Student: What are the two sequences?

Tutor: The target is TusB, a sulfurtransferase complex subunit from Endozoicomonadaceae: MAILHLINKPGEPINLCQRTLTSGDGILLLEDGIYLLNSNTSLLSTLTENHSIYFLDNDHRARGTLVHVKNIIAVDYAQFVDLTICYDHVISWF

The starting design is a 91-residue minibinder: SEEEEEEERRLEEMKRAMFRFFVEFLEHFRRQGKEVARIVRRAMEAESPEEIRRLARELAEEAEEIMEGMSEEGKERFLRALERLMRAMEQ

Co-folded model of the target and the binder:
């Protein structure tokens, strides 16, 4: 069973989410969760080793963030919807 | 042209409204997600405001079916979200 985890803000949500991750899970950053690309680069880089990590490109461009984490995946709105279909479940950490 | 730029901005606003509806829906209604996702997916590729309005009407027409199995609280949230979406489409 693979879960897509949605993170929409910095702070505690990513830490709580991290404790529930299992094999095959993915993480998607949207809205203010985009700021994790800059504030939590070490954590995200480590997580990419075993999990797909995505970010909503529209929110990234709107905020002007920098992407320094390798192997993190930009998605548009349509690709986001496709991801929610591909995973067995979606959990929002809003 | 100015008209093309305004239509593109309007289209983007409508896509964003559809996207926000979808995200709120996902949090509360995952079991019905494929039906809503199919419609929202088409909306993200829409090339005109009229196409998105048609897809939003499709959601409204399927609302009773989509809400099957939801709690009363869930139905209320879905209908409120749908109402906000329909207003965003009505420019």
């Amino acid at each position: 069973m693979a879960i897509l985890h949605l993170i929409n803000k910095p702070g505690e949500p990513i830490n709580l989410c991290q404790r529930t991750l299992t094999s095959g899970d993915g993480i998607l950053l949207l809205e203010d969760g985009i700021y994790l690309l800059n504030s939590n680069t070490s954590l995200l880089s480590t997580l990419t080793e075993n999990h797909s990590i995505y970010f909503l490109d529209n929110d990234h461009r709107a905020r002007g963030t920098l992407v320094h984490v390798k192997n993190i995946i930009a998605v548009d709105y349509a690709q986001f919807v496709d991801l929610t279909i591909c995973y067995d479940h979606v959990i929002s950490w809003f | 042209s100015e008209e093309e730029e305004e239509e593109e901005r309007r289209l983007e606003e409508m896509k964003r409204a559809m996207f926000r509806f979808f995200v709120e829906f996902l949090e509360h209604f995952r079991r019905q997600g494929k039906e809503v996702a199919r419609i929202v997916r088409r909306a993200m590729e829409a090339e005109s405001p009229e196409e998105i309005r048609r897809l939003a009407r499709e959601l409204a027409e399927e609302a009773e079916e989509i809400m099957e199995g939801m709690s009363e609280e869930g139905k209320e949230r879905f209908l409120r979200a749908l109402e906000r979406l329909m207003r965003a489409m009505e420019q």

Student: Where do they meet?

Tutor: The binder's first two helices lie against a target helix carrying Tyr77, Phe80, Val81, Asp82, Thr84 and Ile85. Nearby target strands supply Leu56, Val90 and Ser92, and loops add Leu30, Glu31 and Phe94. Every structure and binding outcome here comes from computation, not measurement.

Student: What does the first round do, with Glu27→Ser + Ala37→Glu, one swap in each helix?

Tutor: It comes out behind the start in the prediction. Binder Glu27 only grazes target Ser92 and Phe94, and serine keeps no steady contact. Binder Ala37 rests on target Ile85, whereas glutamate just brushes Val81 and Ile85. A charge may suit that nonpolar spot poorly, though either swap could be responsible.

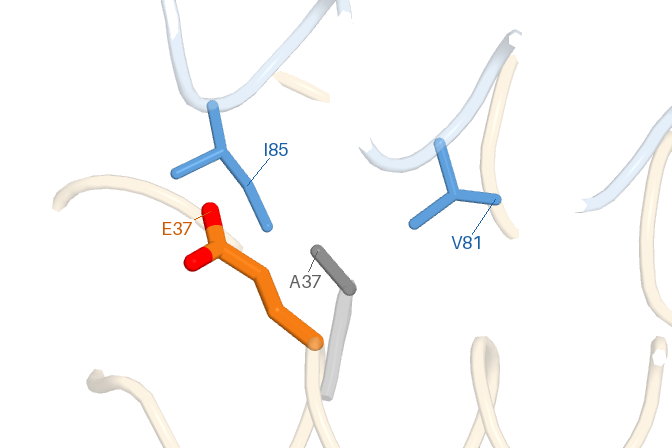
Ala37→Glu beside target Val81 and Ile85, with the old side chain gray, the new one orange and target residues blue. Only one of the repeated predictions is pictured each time, with dashes for its possible hydrogen bonds; the text counts only contacts that most of the models share.

Student: And Phe19→Gln + Arg20→Lys, in the first helix?

Tutor: That is predicted to impair binding severely, so the start stays. Binder Phe19 lies against target Leu30, Leu56, Tyr77 and Phe80, and binder Arg20 forms a salt bridge with target Glu31. The variant has no reliable placement, so its contacts are unknown. Losing a ring from that hydrophobic patch is a plausible cause.

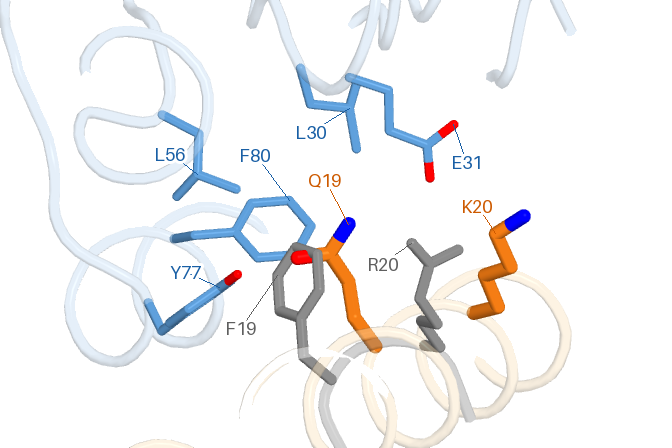
Phe19→Gln + Arg20→Lys with target Leu30, Glu31, Leu56, Tyr77 and Phe80.

Student: How about Glu24→Gln + Glu45→Val?

Tutor: The pair comes out ahead in the prediction and becomes the best design so far. The contacts hardly explain why: binder position 24 has no steady partner either way, and 45 only skims target Ala78. Elsewhere, binder Lys34 settles on target Ile85, while binder Arg41 leaves Ala78. Shedding negative charge might help.

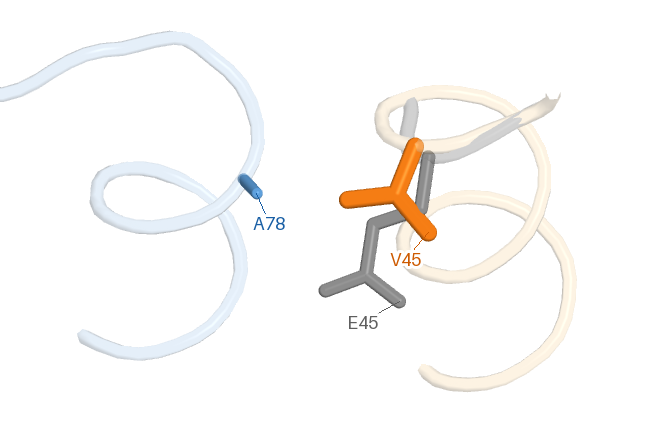
Glu45→Val near target Ala78.

Student: With those carried forward, what does Val23→Ile + Arg41→Lys do?

Tutor: It falls far behind in the prediction. Yet binder Ile23 still meets target Phe80 and Phe94, and binder Lys41 keeps both the packing on target Val81 and Asp82 and the salt bridge to Asp82. Unchanged partners leave the drop unexplained, and show that conservative swaps can still be costly.

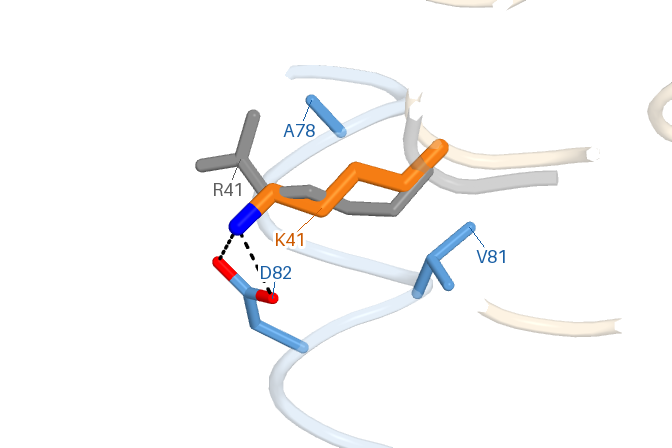
Arg41→Lys with target Ala78, Val81 and Asp82.

Student: What about Phe19→Ile + Val23→Trp?

Tutor: Predicted binding is about the same, so neither is kept. Binder Ile19 holds target Tyr77 and Phe80 but loses Leu56. Binder Trp23 adds target Leu30 and Glu31 to valine's partners, Phe80 and Phe94. The larger side chain may offset the smaller one a helical turn away.

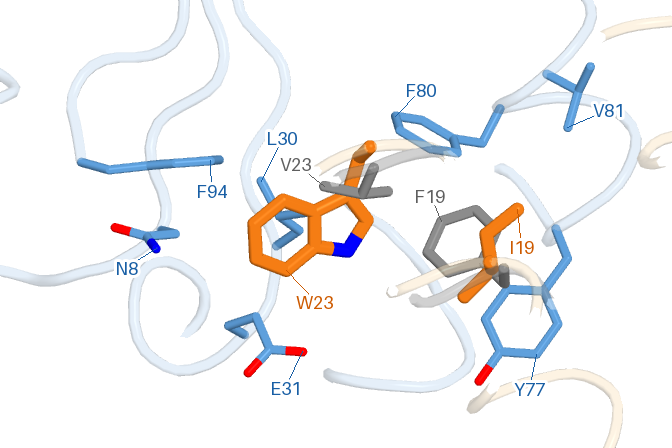
Phe19→Ile + Val23→Trp among target Leu30, Glu31, Tyr77, Phe80 and Phe94.

Student: And Arg16→Val + Phe19→Met?

Tutor: The prediction is essentially level, and the best design so far stands. Binder Val16 leans on target Tyr77 as arginine does, hinting that this contact needs no charge. Binder Met19 keeps target Tyr77 and Phe80 without Leu56, while binder Val23 picks up target Leu30.

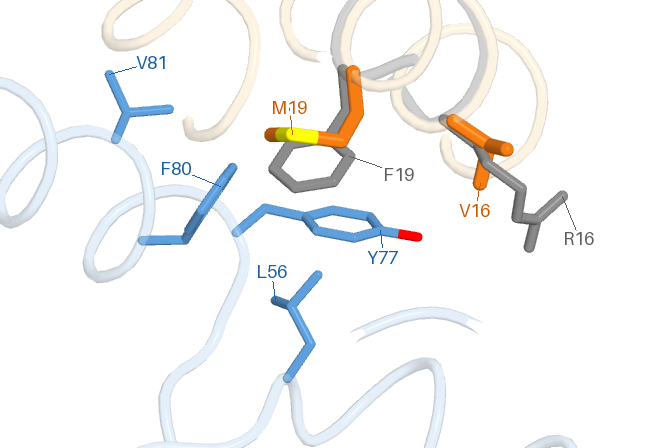
Arg16→Val + Phe19→Met with target Leu56, Tyr77, Phe80 and Val81.

Student: What happens with Arg30→Leu + Met44→Leu?

Tutor: They are predicted to improve binding, and both are carried forward. Binder Arg30 hydrogen-bonds to the target backbone at Thr84, Tyr87 and Asp88; leucine instead packs against Thr84 and Val90. Binder Leu44 covers target Tyr77 and Ala78 like methionine, perhaps more cheaply because it is less flexible. Binder Lys34 gains hydrogen bonds to the target backbone at Ile85 and Tyr87, and binder Glu27 to target Ser92, while binder Glu12 releases target Asn58. This round can't separate the swaps' contributions.

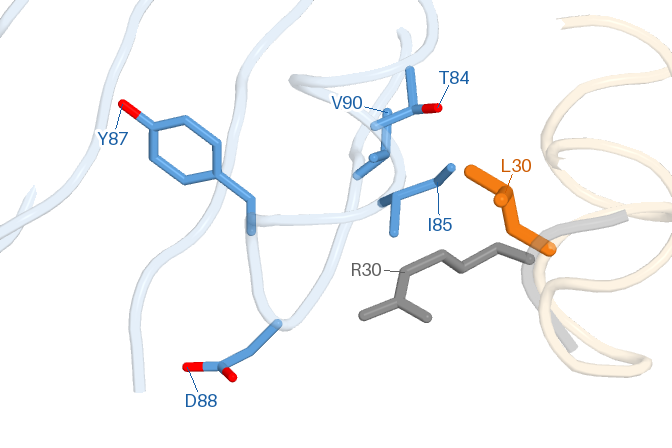
Arg30→Leu with target Thr84, Tyr87, Asp88 and Val90.

Student: How does Phe22→Trp + Leu26→Phe fare?

Tutor: It comes out far behind in the prediction. Binder Trp22 retains target Phe80 and Val81 and adds a hydrogen bond to Thr84. Binder Phe26, however, reaches target Leu6 and Val90 instead of leucine's partner, Thr84. Binder Leu30 loses target Val90, and binder Glu27 and Lys34 lose backbone hydrogen bonds. The larger rings may crowd the interface.

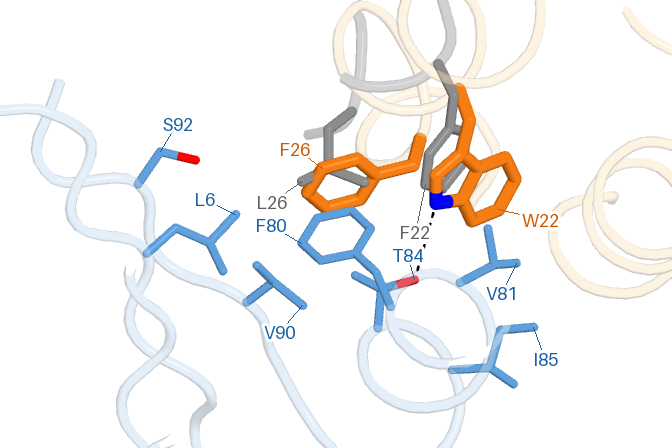
Phe22→Trp + Leu26→Phe with target Leu6, Phe80, Val81, Thr84 and Val90.

Student: And Phe19→Leu + Ala37→Asn?

Tutor: The prediction puts it behind the best design so far. Binder Leu19 keeps target Tyr77 and Phe80 and loses Leu56, a pattern tolerated earlier. Binder Asn37 touches target Val81 and Ile85 and hydrogen-bonds to Thr84, but binder Lys34 loses its bond to the Ile85 backbone. Both larger, polar replacements for Ala37 accompany setbacks, so I suspect that position, without proof.

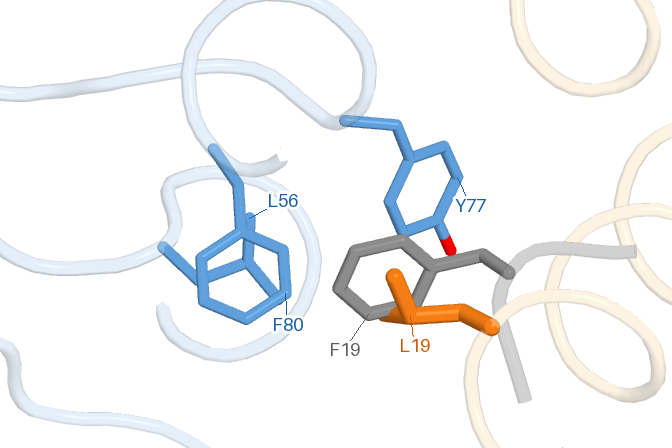
Phe19→Leu with target Leu56, Tyr77 and Phe80.

Student: What about Arg16→Lys + Phe22→Leu?

Tutor: That is predicted to impair binding greatly. Binder Lys16 scarcely reaches target Tyr77, where arginine packs. Binder Leu22 keeps target Val81 but loses Phe80. Since position 16 accepts valine in an earlier pair, the missing contact between aromatic rings is the likelier cause.

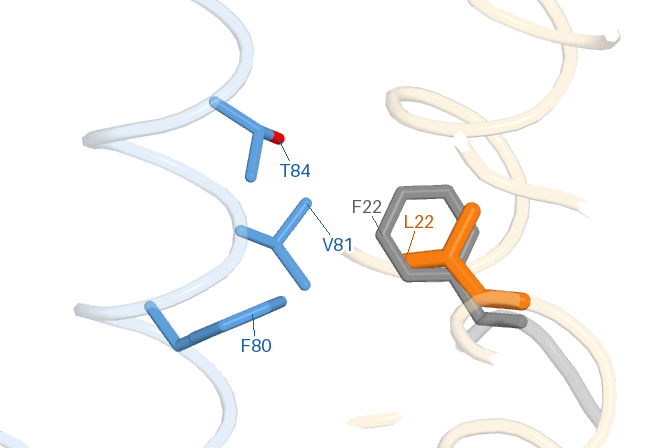
Phe22→Leu with target Phe80, Val81 and Thr84.

Student: What does Phe19→Met do alone?

Tutor: It makes no real difference in the prediction and isn't kept. Methionine again sits on target Tyr77 and Phe80 without Leu56, while binder Lys15 replaces Arg16 against Tyr77. Apparently a flexible hydrophobic chain can stand in for the ring here.

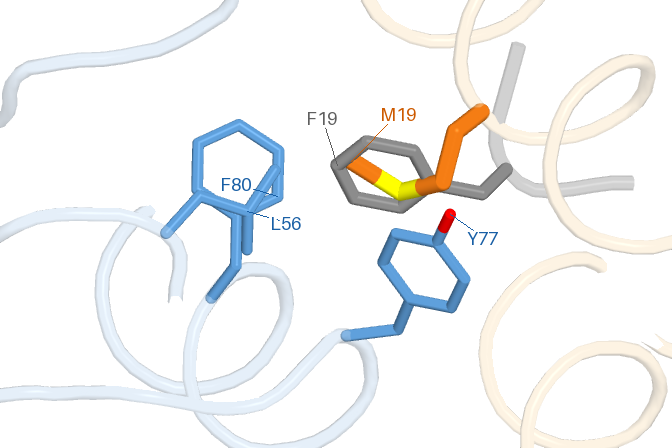
Phe19→Met with target Leu56, Tyr77 and Phe80.

Student: And Leu26→Lys + Arg41→Met?

Tutor: The pair lands far behind in the prediction. Binder Lys26 leaves target Thr84 for Leu6 and a hydrogen bond to Ser92. Binder Met41 still touches target Asp82 but loses Ala78 and, being uncharged, the salt bridge. Placing a charge among nonpolar residues and removing an ion pair could each be costly.

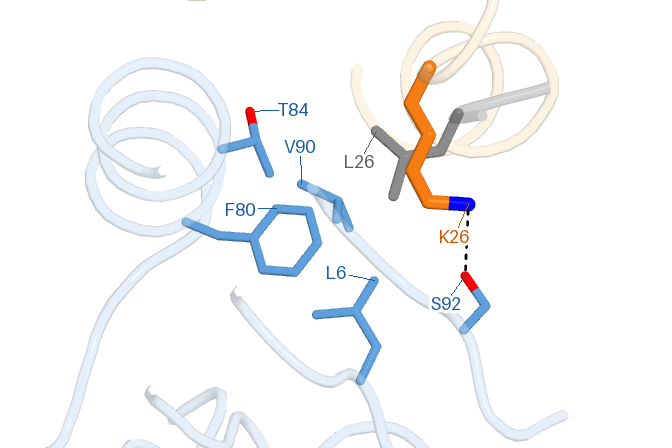
Leu26→Lys with target Leu6, Thr84, Val90 and Ser92.

Student: How about Lys15→Gln + Leu26→Phe?

Tutor: It too is predicted to impair binding sharply. Binder Lys15 only grazes target Tyr77, so glutamine's lack of contact seems a small loss. Binder Phe26 again abandons target Thr84, this time for Leu6, Val90 and Ser92. Every replacement for Leu26 shifts this way, suggesting that leucine's fit matters more than extra partners.

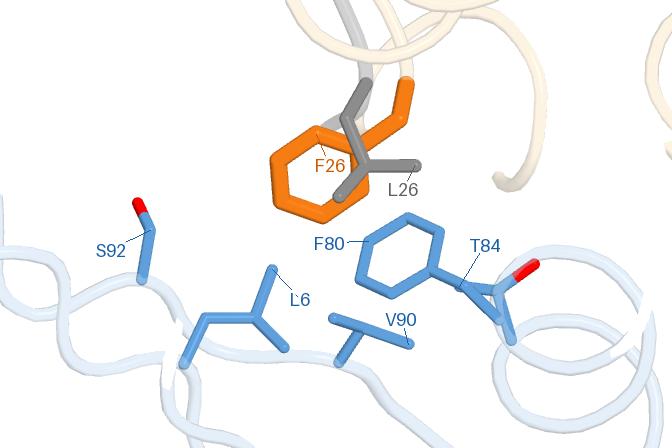
Leu26→Phe with target Leu6, Thr84, Val90 and Ser92.

Student: What follows from Glu27→Leu + Val40→Asp?

Tutor: The design drops far behind in the prediction, and its placement is too uncertain to assign contacts. Leucine can't make binder Glu27's side-chain hydrogen bonds to target Ser92. Binder Val40 only brushes target Val81, but aspartate there might bury a charge or destabilize the binder's own helix.

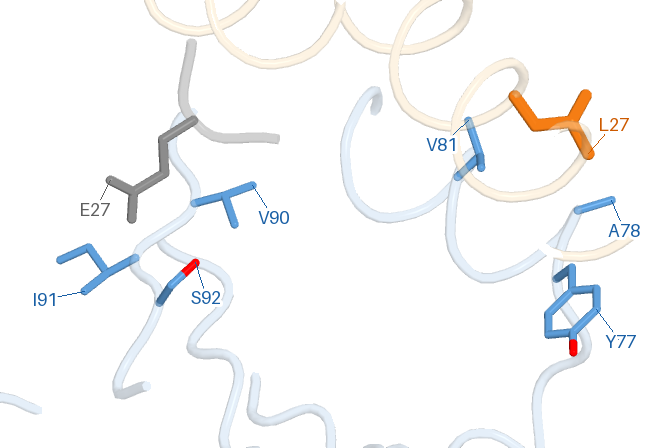
Glu27→Leu, with the variant laid onto the earlier design's pose, near target Val90, Ile91 and Ser92.

Student: And Phe19→His?

Tutor: This single swap is predicted to improve binding, giving a new best design so far. Histidine keeps phenylalanine's partners on the target, Leu56, Tyr77 and Phe80, and binder Lys15 gains packing on Tyr77. A smaller, more polar ring may fit better, though the contacts don't establish why. Binder Glu27 loses its hydrogen bonds to target Ser92, so those appear dispensable.

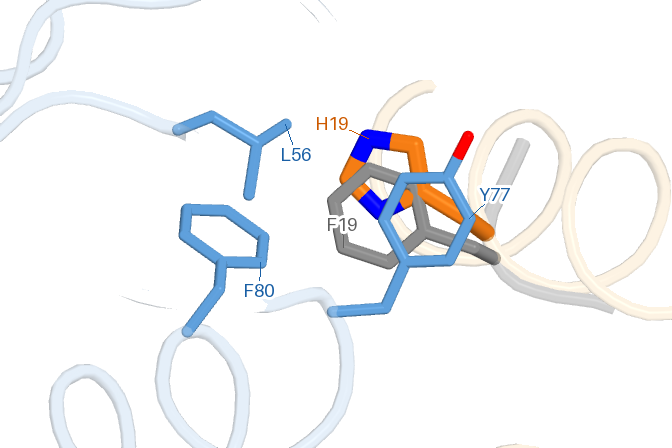
Phe19→His with target Leu56, Tyr77 and Phe80.

Student: With His19 in place, what does the reversal Leu30→Arg do?

Tutor: It leaves predicted binding about level, so leucine stays. Arginine regains hydrogen bonds to the target backbone at Thr84, Tyr87 and Asp88 and lies against His89 and Val90, while binder Lys34 loses its bond to target Ile85. The tie hints that Met44→Leu supplies the earlier gain, although the background now differs.

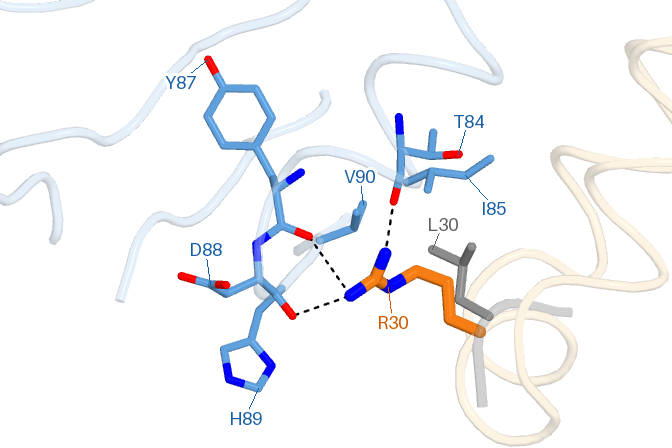
Leu30→Arg with target Thr84, Tyr87, Asp88, His89 and Val90.

Student: And Leu30→Lys + Leu44→Ile?

Tutor: Again the prediction barely moves, and neither is kept. Binder Lys30 hydrogen-bonds to the target backbone at Thr84 and Tyr87 while touching Val90. Binder Ile44 covers target Tyr77 and Ala78 just as leucine does. Both positions seem to allow some choice.

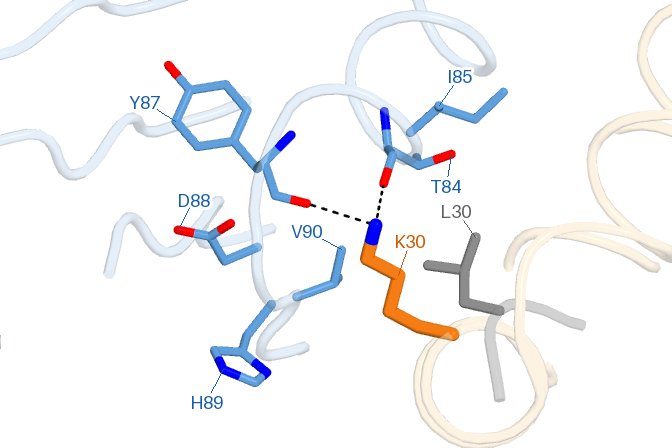
Leu30→Lys with target Thr84, Tyr87 and Val90.

Student: Which design is best overall?

Tutor: The one carrying Phe19→His + Glu24→Gln + Arg30→Leu + Met44→Leu + Glu45→Val. It comes out far ahead of the start in the prediction, with a confidently modelled interface. Its sequence is: SEEEEEEERRLEEMKRAMHRFFVQFLEHFLRQGKEVARIVRRALVAESPEEIRRLARELAEEAEEIMEGMSEEGKERFLRALERLMRAMEQ

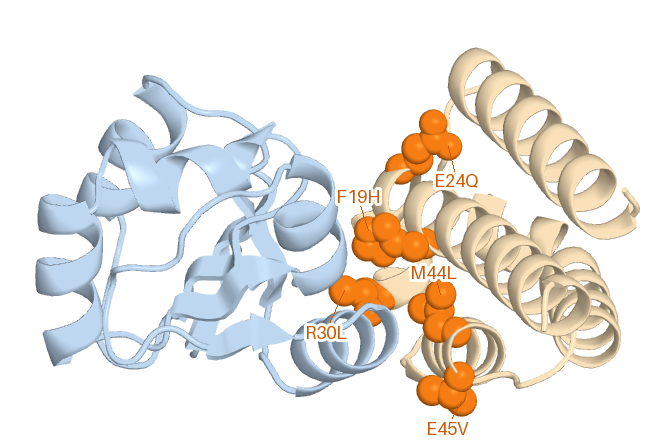
The final complex, with the target pale blue, the binder pale orange and side chains that differ from the start as orange spheres.

Student: So what does this target want from a binder?

Tutor: The predictions favor close packing along its helix from Tyr77 to Ile85. On the binder, that means histidine at 19 against target Leu56, Tyr77 and Phe80, with phenylalanine or methionine a step behind. They also favor Phe22 on target Phe80 and Val81, Val23 on Phe80 and Phe94, Leu26 on Thr84, a small Ala37 on Ile85, and Arg41 paired with Asp82. Binder position 44 suits leucine or isoleucine over target Tyr77 and Ala78. Position 30 can either pack with leucine or reach the target backbone with arginine or lysine, and neutral residues at 24 and 45 do well together.

The predictions argue against resizing binder Phe22, putting a ring or charge at 26, placing larger polar residues at 37, or replacing Arg41. The pairs Phe19→Gln + Arg20→Lys and Glu27→Leu + Val40→Asp are also best avoided. All these cautions rest on combined swaps, so the blame on any one residue is an inference.